# Antibody Side Chains Around an Exposed Tyrosine

One tyrosine stands out on this target, a putative gamma-glutamylcyclotransferase from Chloroflexota. It sits in a helix, beside a loop rich in small residues, and both chains of the antibody fragment studied here lean on it. Structures and outcomes alike are computed: each effect rests on how a structure prediction model judges the interface, and nothing was measured.

Target: MFNILFTYGTLQYPDVQQAVFGRVTQMTPDILDGFIKEQIVLGDNSYPIIRQNPKTFVIGKRMQVTPEELVLIDRYETSAYRRIRVTLRSGLSAWVYCE

Starting binder, VH then VL: VH: QVQLVQSGAEVKKPGSSVKVSCKASGGSFSSLVFSWVRQAPGQGLEWMGGIKASLGKANYAQKFQGRVTITADESTSTAYMELSSLRSEDTAVYYCAREDKGRRALDFWGQGTLVTVSS VL: DIQMTQSPSSLSASVGDRVTITCRASQSVLKFLNWYQQKPGKAPKLLIYAASSLQSGVPSRFSGSGSGTDFTLTISSLQPEDFATYYCQQGLFQPYTFGQGTKVEIK

Folding the sequences together gives this model.
């Protein structure tokens, strides 16, 4: 059993995938309509988030993950994000981490 | 610059609860991610849980799951940690700290709140 | 949970000494390893983040190195204000975990 995860950040990188859930997986480009990608600035550092915005879209990639892998990814994303269900431009239902 | 000011020291009996506050100033409260860390006398640091103020979503270390509740109140710019069913081994200094998601580090800390549990 | 082991548990040193503290993670944490300084009665203070990046306001005599599982904090020339307890902490996964600490004492 696996789910689709849409990612727009560091989970796209192979070394992050290996450290977080123990494998490197195939990824496919996709688009999330109705969201905007923003940067959260904390002091001299920043990290990406997405928020709903009906006039824009987010470019990213989708990958297949298991329920167990999602638990590990939740721990990696920490309290800073929540995980929601969305429909990608491809028509696929997917998880995404957002504010 | 963000500052975190915690509530004062408390003395509690076993079996009771304590609620420690952490008031933030000098930044946008809604964007803050808080962690709670405790330190028993003469011991090391132990992460208890964290919350993003705007989401109200708390994550907990498994050791504290079921006894700790972490919340945030945007109207007062205050985060809270409540620990129930207190035992003598819960005697510790309790810290709140800002979590910097980009650095994945706790970059600003409150002054700490001593909680003493004694019969 | 990721276990963090520091070495040594304590050390004695003189002003001007080079001090090295090591930290080992039970699994790779990539570069997400932080160092904190704590003086008696005070909150911890972030020194190093992302294994080697110096936090603003921290003196350049502090440096960090390593990646994966093995990490080092170095104080190039120990000053009187550096006598404290030092902690490493992994930032890859919640729950975040700390090493047991290294107490640096005056000789």
């Amino acid at each position: 059993m696996f789910n689709i995860l849409f990612t727009y950040g560091t989970l796209q990188y192979p070394d992050v995938q290996q450290a977080v859930f123990g494998r490197v997986t195939q990824m496919t480009p996709d688009i999330l309509d109705g969201f905007i990608k923003e940067q959260i600035v904390l002091g001299d550092n920043s990290y990406p988030i997405i928020r709903q915005n009906p006039k824009t879209f987010v470019i990213g990639k989708r990958m297949q993950v298991t329920p167990e892998e999602l638990v590990l990814i939740d721990r990696y994303e920490t309290s800073a994000y929540r995980r929601i269900r969305v429909t990608l431009r491809s028509g696929l239902s997917a998880w995404v981490y957002c504010e | 610059q963000v500052q975190l000011v915690q509530s004062g020291a408390e003395v509690k009996k076993p079996g009771s609860s304590v609620k420690v506050s952490c008031k933030a100033s000098g930044g946008s409260f809604s964007s803050l991610v808080f962690s709670w860390v405790r330190q028993a006398p003469g011991q090391g640091l132990e992460w208890m849980g964290g919350i993003k103020a705007s989401l109200g979503k708390a994550n907990y270390a498994q050791k504290f799951q079921g006894r700790v509740t972490i919340t945030a109140d945007e109207s007062t710019s205050t985060a809270y940690m409540e620990l129930s069913s207190l035992r003598s081994e819960d005697t510790a200094v309790y810290y709140c700290a800002r979590e910097d998601k980009g650095r994945r580090a706790l970059d600003f800390w409150g002054q700490g709140t001593l909680v003493t549990v004694s019969s | 949970d990721i276990q963090m082991t520091q070495s040594p548990s304590s050390l004695s040193a003189s002003v001007g000494d080079r001090v090295t503290i090591t930290c080992r993670a039970s699994q790779s944490v990539l570069k997400f390893l932080n160092w904190y300084q704590q003086k008696p009665g005070k909150a911890p203070k972030l020194l190093i983040y992302a294994a080697s990046s110096l936090q603003s306001g921290v003196p350049s005599r502090f440096s960090g190195s390593g990646s994966g599982t093995d990490f080092t904090l170095t104080i190039s020339s120990l000053q009187p204000e550096d006598f404290a307890t030092y902690y490493c902490q992994q930032g890859l996964f919640q729950p975040y975990t700390f090493g047991q600490g290294t107490k640096v004492e005056i000789k």

The tyrosine is the target's Y76. In the starting model, VH R104 hydrogen-bonds to its backbone and packs against it, while VL L92 and F93 cover it from the light chain. The second VH loop lies along the target's S79, A80 and Y81, and the third VH loop reaches its D44 and N45. Binder residues carry a VH or VL label and are numbered sequentially along each chain. Each step below tests one or two swaps on the parent sequence, meaning the best design so far.

## The third VH loop, facing D44 and N45

Is the VH R103F swap expected to keep, gain or lose binding? In the parent sequence, R103 sits in the third VH loop and forms a salt bridge with the target's D44.

It is likely to lose binding, by a large predicted margin, so R103 stays. The new phenylalanine packs on the target's Y47 instead, and nearby VH K101 loses its salt bridge with the target's E77. A neutral ring cannot replace a positive charge facing an acid, which probably accounts for part of the loss.

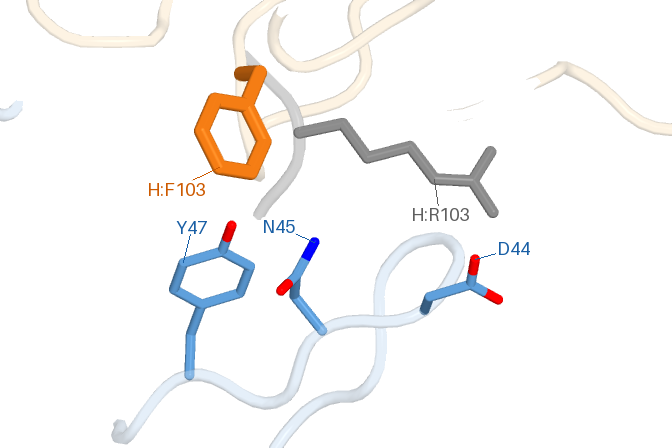
Close-up of VH R103F, old side chain gray and new one orange, with the target's D44, N45 and Y47 in blue. Here and below, any dashes link polar atoms that lie close in one sampled model; the text goes by what most predictions agree on, which may be fewer bonds.

With VH R98Y and VH R103W swapped in together, would the binder be expected to hold the target more firmly? R98, at the start of the same loop, has no steady target contact; R103 again bridges to D44.

No, less firmly, according to the prediction, and the parent sequence is unchanged. Y98 still finds no steady contact, while W103 packs on the target's N45. VH K101 also lets go of the target's Y47, E77 and A80. Losing the charge opposite D44 may again matter, though the two swaps cannot be separated.

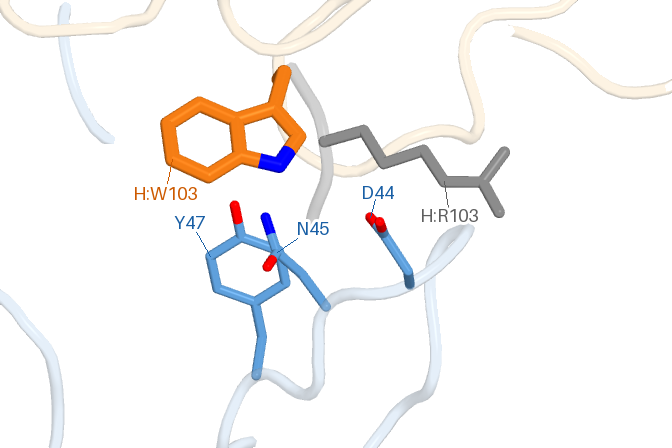
Close-up of VH R103W with the target's D44, N45 and Y47.

Is the version with VH D100N and VL Y49I a better binder than the parent sequence? D100, in the third VH loop, lightly touches the target's L42 and N45. Y49, a VL framework residue, grazes D44.

No, the two are predicted to be on par, and neither swap is carried forward. N100 keeps the same light touches, and I49 brushes N45 instead of D44. With such slight contacts before and after, there is little here to gain or lose.

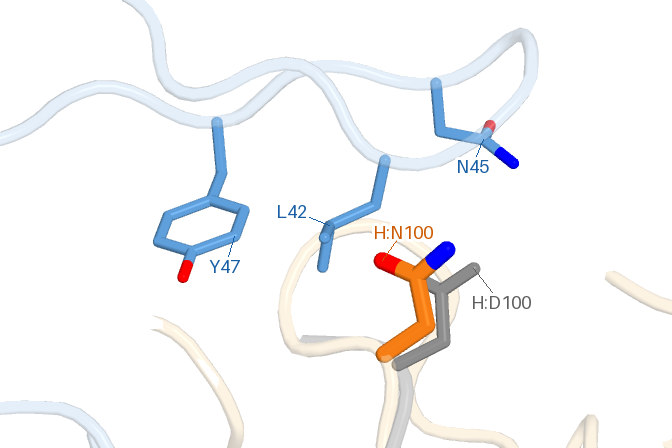
Close-up of VH D100N with the target's L42, N45 and Y47.

Does VH D100E hurt or help the predicted binding? This swap keeps the negative charge at position 100 and lengthens the side chain by one carbon. The old aspartate only grazes the target's L42 and N45.

It helps, the model predicts, and E100 joins the parent sequence. The contacts do not explain why: E100 itself merely brushes L42, and the R103 bridge to D44 and the K101 bridge to E77 both disappear. In partial exchange, VH N59 packs on the target's S79 and VL L30 on its D15.

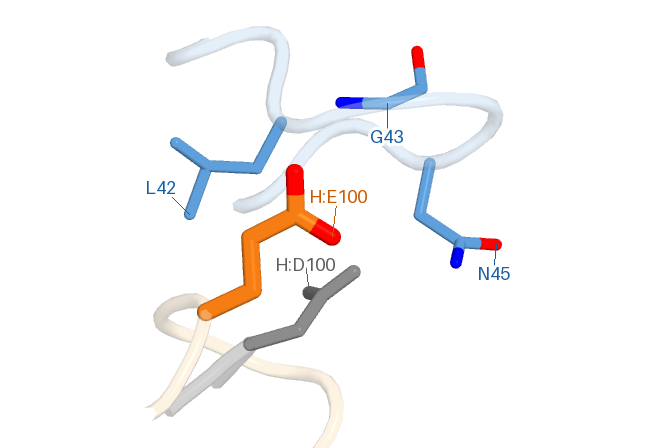
Close-up of VH D100E with the target's L42, G43 and N45.

## The Y76 surface and the S79–A80 loop

Is VL L92Q worth synthesizing if the goal is tighter predicted binding? L92 belongs to the third VL loop, where its greasy side chain packs on the target's Y76.

No, it probably binds much worse, and L92 stays. The model cannot settle on a placement for Q92, so no new contacts can be read. A likely reason is polarity: glutamine is a poorer partner than leucine for an aromatic ring.

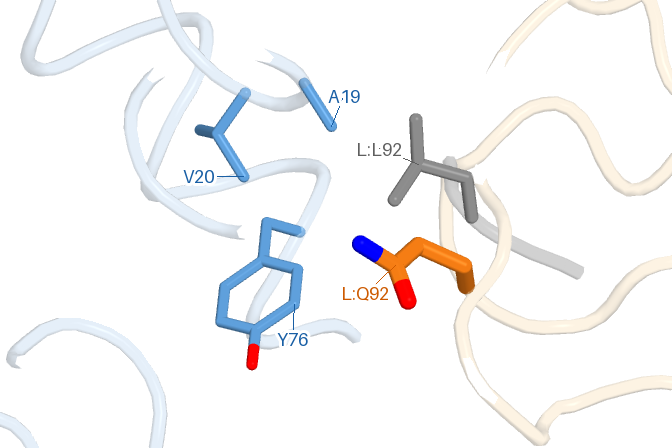
Close-up of VL L92Q with the target's A19, V20 and Y76.

Do VH K52E and VH E100D, taken together, make a weaker binder? K52, in the second VH loop, packs on the target's A80 and forms a salt bridge with its E99. E100 lightly touches L42, and the second swap returns it to the original aspartate.

Yes, a much weaker one is predicted, and both swaps are dropped. E52 now hydrogen-bonds to and packs on the target's S79, while D100 only skims L42 and G43. VH V33 leaves A80 and VH L55 leaves Y81. Reversing the charge at position 52, near the acidic E99, is a plausible cause, but the pair leaves the blame undivided.

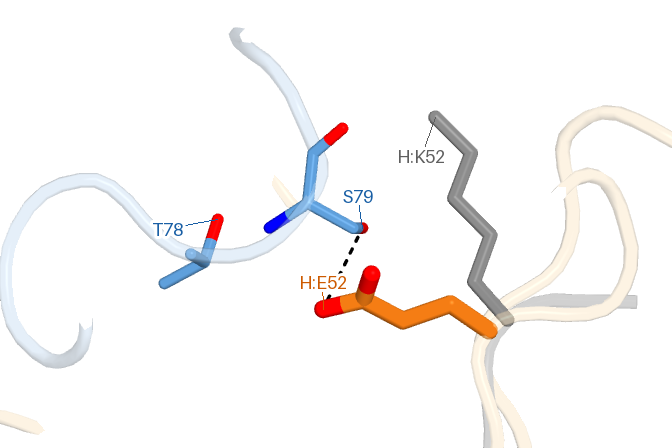
Close-up of VH K52E, with the old binder laid onto the new pose, and the target's T78 and S79.

## Charges along the third VH loop

Should VH R103H be expected to keep, gain or lose binding? With E100 in the parent sequence, R103 has only loose contact with the target's L42, G43 and Y47.

It is likely to lose binding, and heavily, so the arginine remains. H103 is left with a faint touch on Y47, and elsewhere VH R104 no longer packs on Y76. Histidine is smaller than arginine and usually carries less positive charge, which may be what this acidic corner of the target registers.

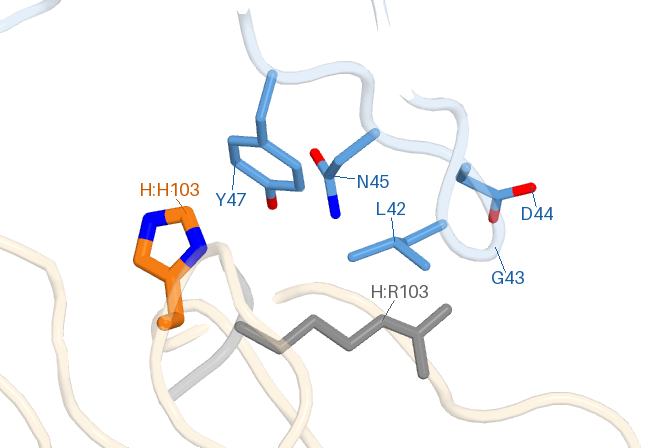
Close-up of VH R103H with the target's L42, G43, D44, N45 and Y47.

If VH K101D replaced the lysine, would the binder be expected to hold on more firmly? K101 neighbors E100 in the third VH loop and packs on the target's I40 and L42.

No, about as firmly as before, by prediction, and K101 is kept. D101 gives up that packing but makes a backbone hydrogen bond to the target's Y47. Its negative charge lies close to the target's E99, normally an unfavorable pairing. The new bond may offset the losses.

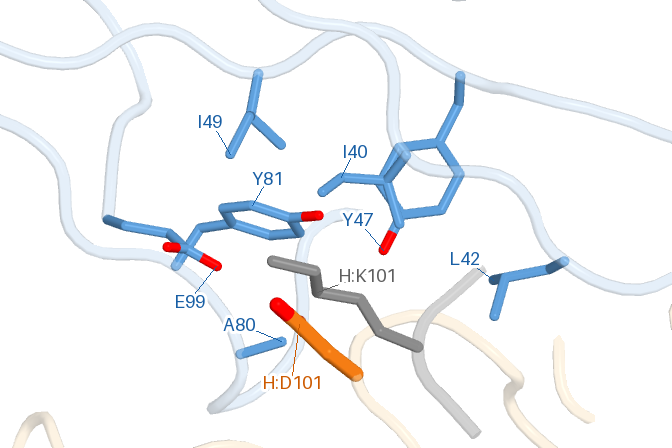
Close-up of VH K101D with the target's I40, L42, Y47, I49, A80, Y81 and E99.

## From S79 to the helix face

Is the version with VH G50R and VL Y96E a better binder than the parent sequence? G50, in the second VH loop, sits lightly against the target's S79. Y96, in the third VL loop, packs on its T78.

No, it is predicted to be a far poorer binder, and neither swap is kept. The model gives no trustworthy position for R50 or E96, so their contacts stay unknown. Arginine is very large for a spot where glycine lies against the target, which could be enough to disturb the fit, but Y96E may share the blame.

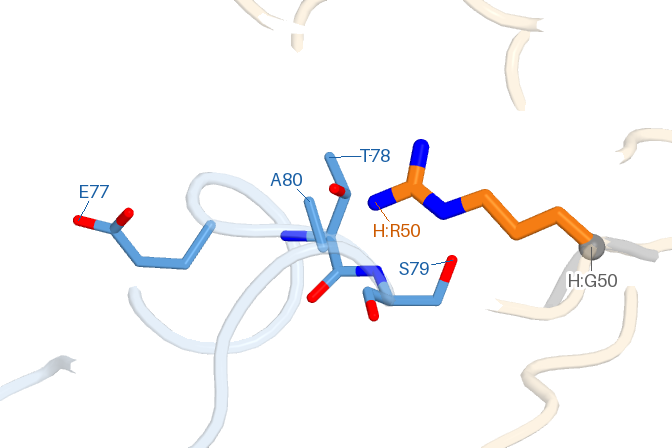
Close-up of VH G50R, the variant laid onto the earlier design's pose, with the target's E77, T78, S79 and A80.

Say whether VL F93M hurts or helps. F93, beside L92 in the third VL loop, packs on the target's V20, R75 and Y76.

The prediction is that it helps, and M93 enters the parent sequence. Methionine keeps all three neighbors and adds L72. Its flexible, unbranched chain is probably well suited to this mixed, largely greasy surface. Elsewhere, the VH R103 salt bridge with D44 returns, as does the VH G50 backbone hydrogen bond to S79.

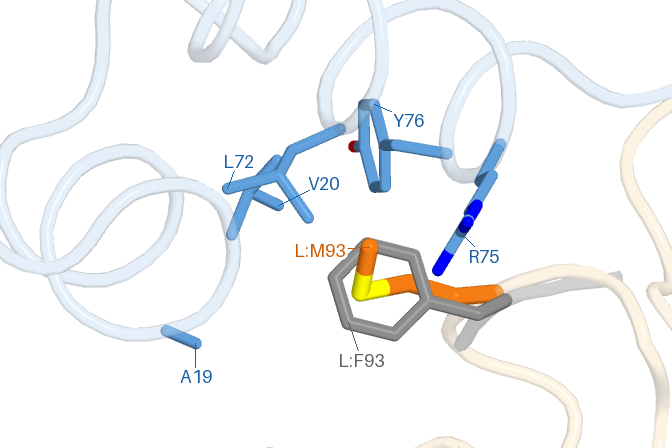
Close-up of VL F93M with the target's A19, V20, L72, R75 and Y76.

Is the double swap of VH R104Y and VL S28V worth synthesizing in the hope of tighter predicted binding? R104's side chain hydrogen-bonds to the backbone of the target's Y76 and also packs on that residue. S28, in the first VL loop, scarcely meets the target's A19.

No, it probably binds much worse, so the parent sequence stands. Y104 holds no steady contact with the target, and V28 meets A19 as lightly as before. The loss of arginine's grip on Y76 is the more visible change, although the swaps were not tested apart.

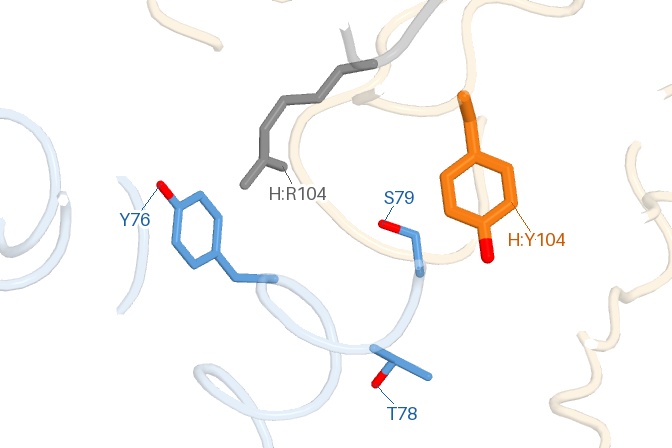
Close-up of VH R104Y with the target's Y76, T78 and S79.

Does VH S31D make this a weaker binder? S31 lies in the first VH loop, where it just reaches the target's L42.

Not weaker, just equivalent, in the model's view, and S31 remains. D31 has no steady contact. The old touch was so light that losing it would be expected to cost little.

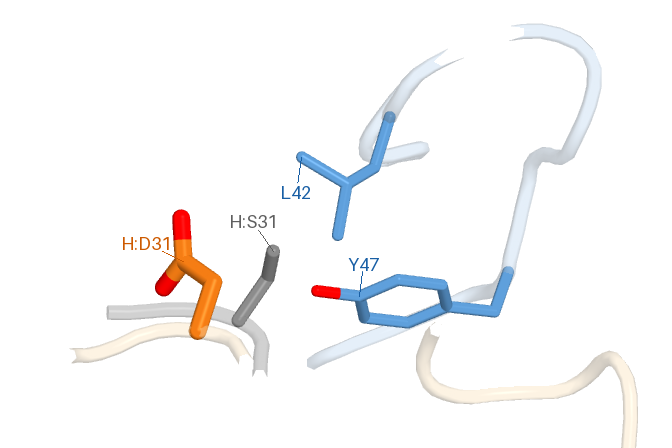
Close-up of VH S31D with the target's L42 and Y47.

## The third VL loop, against R75 and Y76

Is VL L92D expected to keep, gain or lose binding? L92 now packs on the target's A19 as well as Y76.

It is likely to lose a great deal of binding, so leucine stays. The model does not place D92 reliably, which leaves its contacts unread. A charged side chain is a poor match for alanine and an aromatic ring, a reading that also fits the polar glutamine tried here earlier.

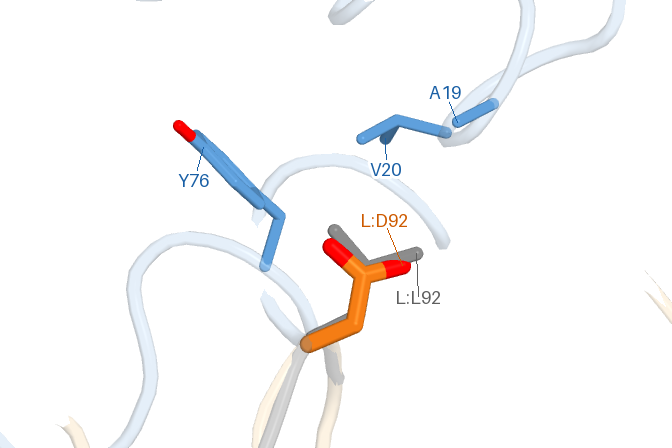
Close-up of VL L92D, the variant laid onto the earlier design's pose, with the target's A19, V20 and Y76.

Would VL M93Y and VL Q94M together be expected to hold the target more firmly? M93 packs on the target's V20, L72, R75 and Y76. Q94 pairs backbone to backbone with R75, packs on T78, and uses its side chain to hydrogen-bond with S79.

No, less firmly, by prediction, and both swaps are set aside. Y93 keeps R75 and Y76 but drops V20 and L72. M94 retains the backbone pairing and the T78 contact, yet loses the bonds to S79, as expected for a side chain without a polar amide. Either change could contribute.

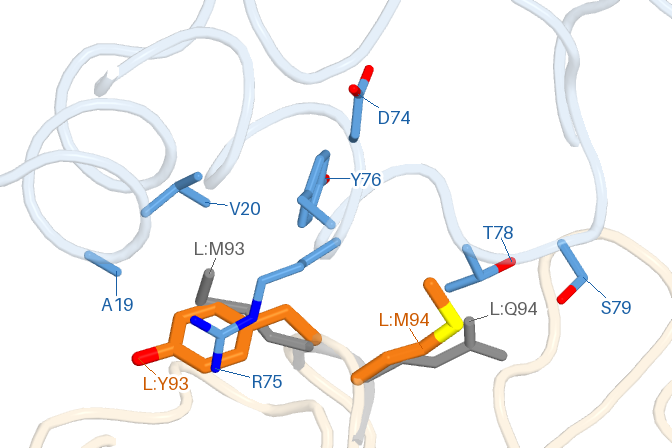
Close-up of VL M93Y and VL Q94M with the target's A19, V20, D74, R75, Y76, T78 and S79.

## The second and third VH loops together

Is the VH I51M version a better binder than the parent sequence? I51, next to G50 in the second VH loop, makes slight contact with the target's S79.

No, they are predicted to be on par, and isoleucine stays. M51 makes the same slight contact. Both side chains are greasy and similar in size, so an even result is unsurprising.

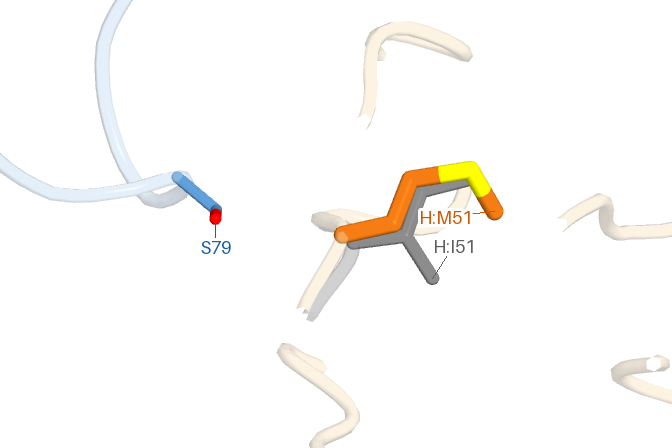
Close-up of VH I51M with the target's S79.

Do VH K101P and VL Q94E hurt or help? K101 now packs on the target's Y47, A80 and Y81 and forms a salt bridge with E99. Q94 holds R75, T78 and S79 as described above.

Together they help, the model predicts, and both join the parent sequence. P101 keeps Y47 and A80 but gives up the E99 bridge. E94 reproduces every contact of the glutamine, and VH V33 now packs on S79. The contacts do not say which swap brings the gain.

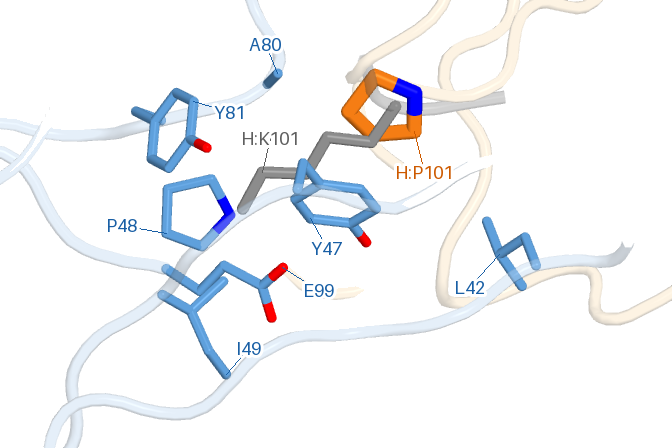
Close-up of VH K101P with the target's L42, Y47, P48, I49, A80, Y81 and E99.

Is the pair VH I51Y and VH R104W worth synthesizing if tighter predicted binding is the aim? I51 still only brushes S79, while R104 still bonds to the backbone of Y76 and packs on it.

No, it probably binds far worse, and both swaps are rejected. Neither Y51 nor W104 receives a dependable position. Tryptophan lacks arginine's charge and much of its capacity for hydrogen bonds, a likely handicap at Y76, though the bulkier Y51 may also do harm.

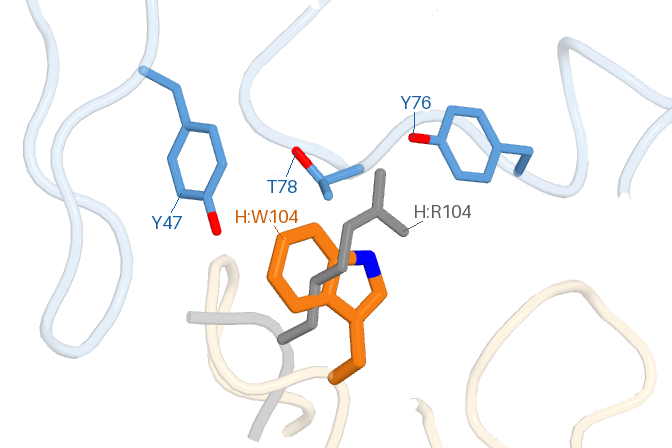
Close-up of VH R104W with the target's Y47, Y76 and T78.

Does VH E100F weaken the binder? E100 now packs on the target's L42 and hydrogen-bonds to its N45.

Not weaker, just equivalent, by prediction, and E100 is kept. F100 packs on both L42 and N45, but VH V33, G50 and N59 each lose a contact with S79. Extra packing may be balancing the lost hydrogen bonds.

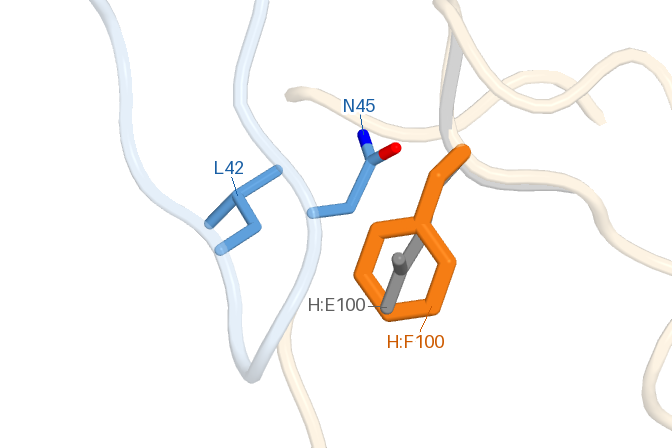
Close-up of VH E100F with the target's L42 and N45.

The best design overall is therefore the parent sequence after the K101P and Q94E step. It differs from the start by VH D100E and K101P and VL F93M and Q94E, and it is predicted to bind far better.

Final binder, VH then VL: VH: QVQLVQSGAEVKKPGSSVKVSCKASGGSFSSLVFSWVRQAPGQGLEWMGGIKASLGKANYAQKFQGRVTITADESTSTAYMELSSLRSEDTAVYYCAREEPGRRALDFWGQGTLVTVSS VL: DIQMTQSPSSLSASVGDRVTITCRASQSVLKFLNWYQQKPGKAPKLLIYAASSLQSGVPSRFSGSGSGTDFTLTISSLQPEDFATYYCQQGLMEPYTFGQGTKVEIK

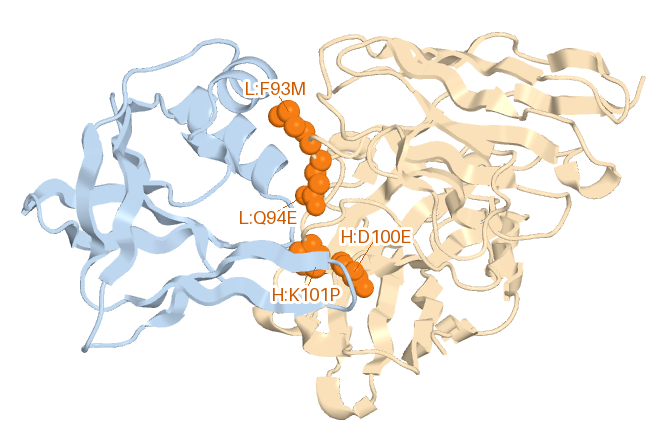
The whole final complex, target pale blue and binder pale orange, with side chains that differ from the start shown as orange spheres.

## What this target wants from a binder

Around the target's Y76, the predictions favor a greasy side chain at VL 92 and arginine at VH 104. Glutamine and aspartate at VL 92 each cost a great deal of predicted binding on their own. Tyrosine and tryptophan at VH 104 also went with large predicted losses, but always beside a second swap. At VL 93, methionine does better than phenylalanine in the model; tyrosine looks less suitable, though it was tried only together with Q94M.

Near the target's D44, the predictions favor keeping arginine at VH 103. Phenylalanine and histidine each fared far worse alone, and tryptophan did worse in a pair. The salt bridge to D44 comes and goes among good designs, so it cannot be the whole story.

At VH 100, size seems to matter more than charge: glutamate improves on aspartate, and phenylalanine matches glutamate. VH 101 is tolerant, since aspartate equals lysine, while proline is favored only as part of a pair with VL Q94E.

Along the S79–A80 loop, the safest course is a small residue at VH 50, a positive one at VH 52, and a polar one at VL 94 that can bond to S79. The evidence for all three comes from paired swaps, so it is suggestive only. VH 31 and 51 touch the target lightly, and the single swaps tried there changed little.

Above all, the predictions advise against putting polar or acidic groups at VL 92, or giving up the arginine at VH 103.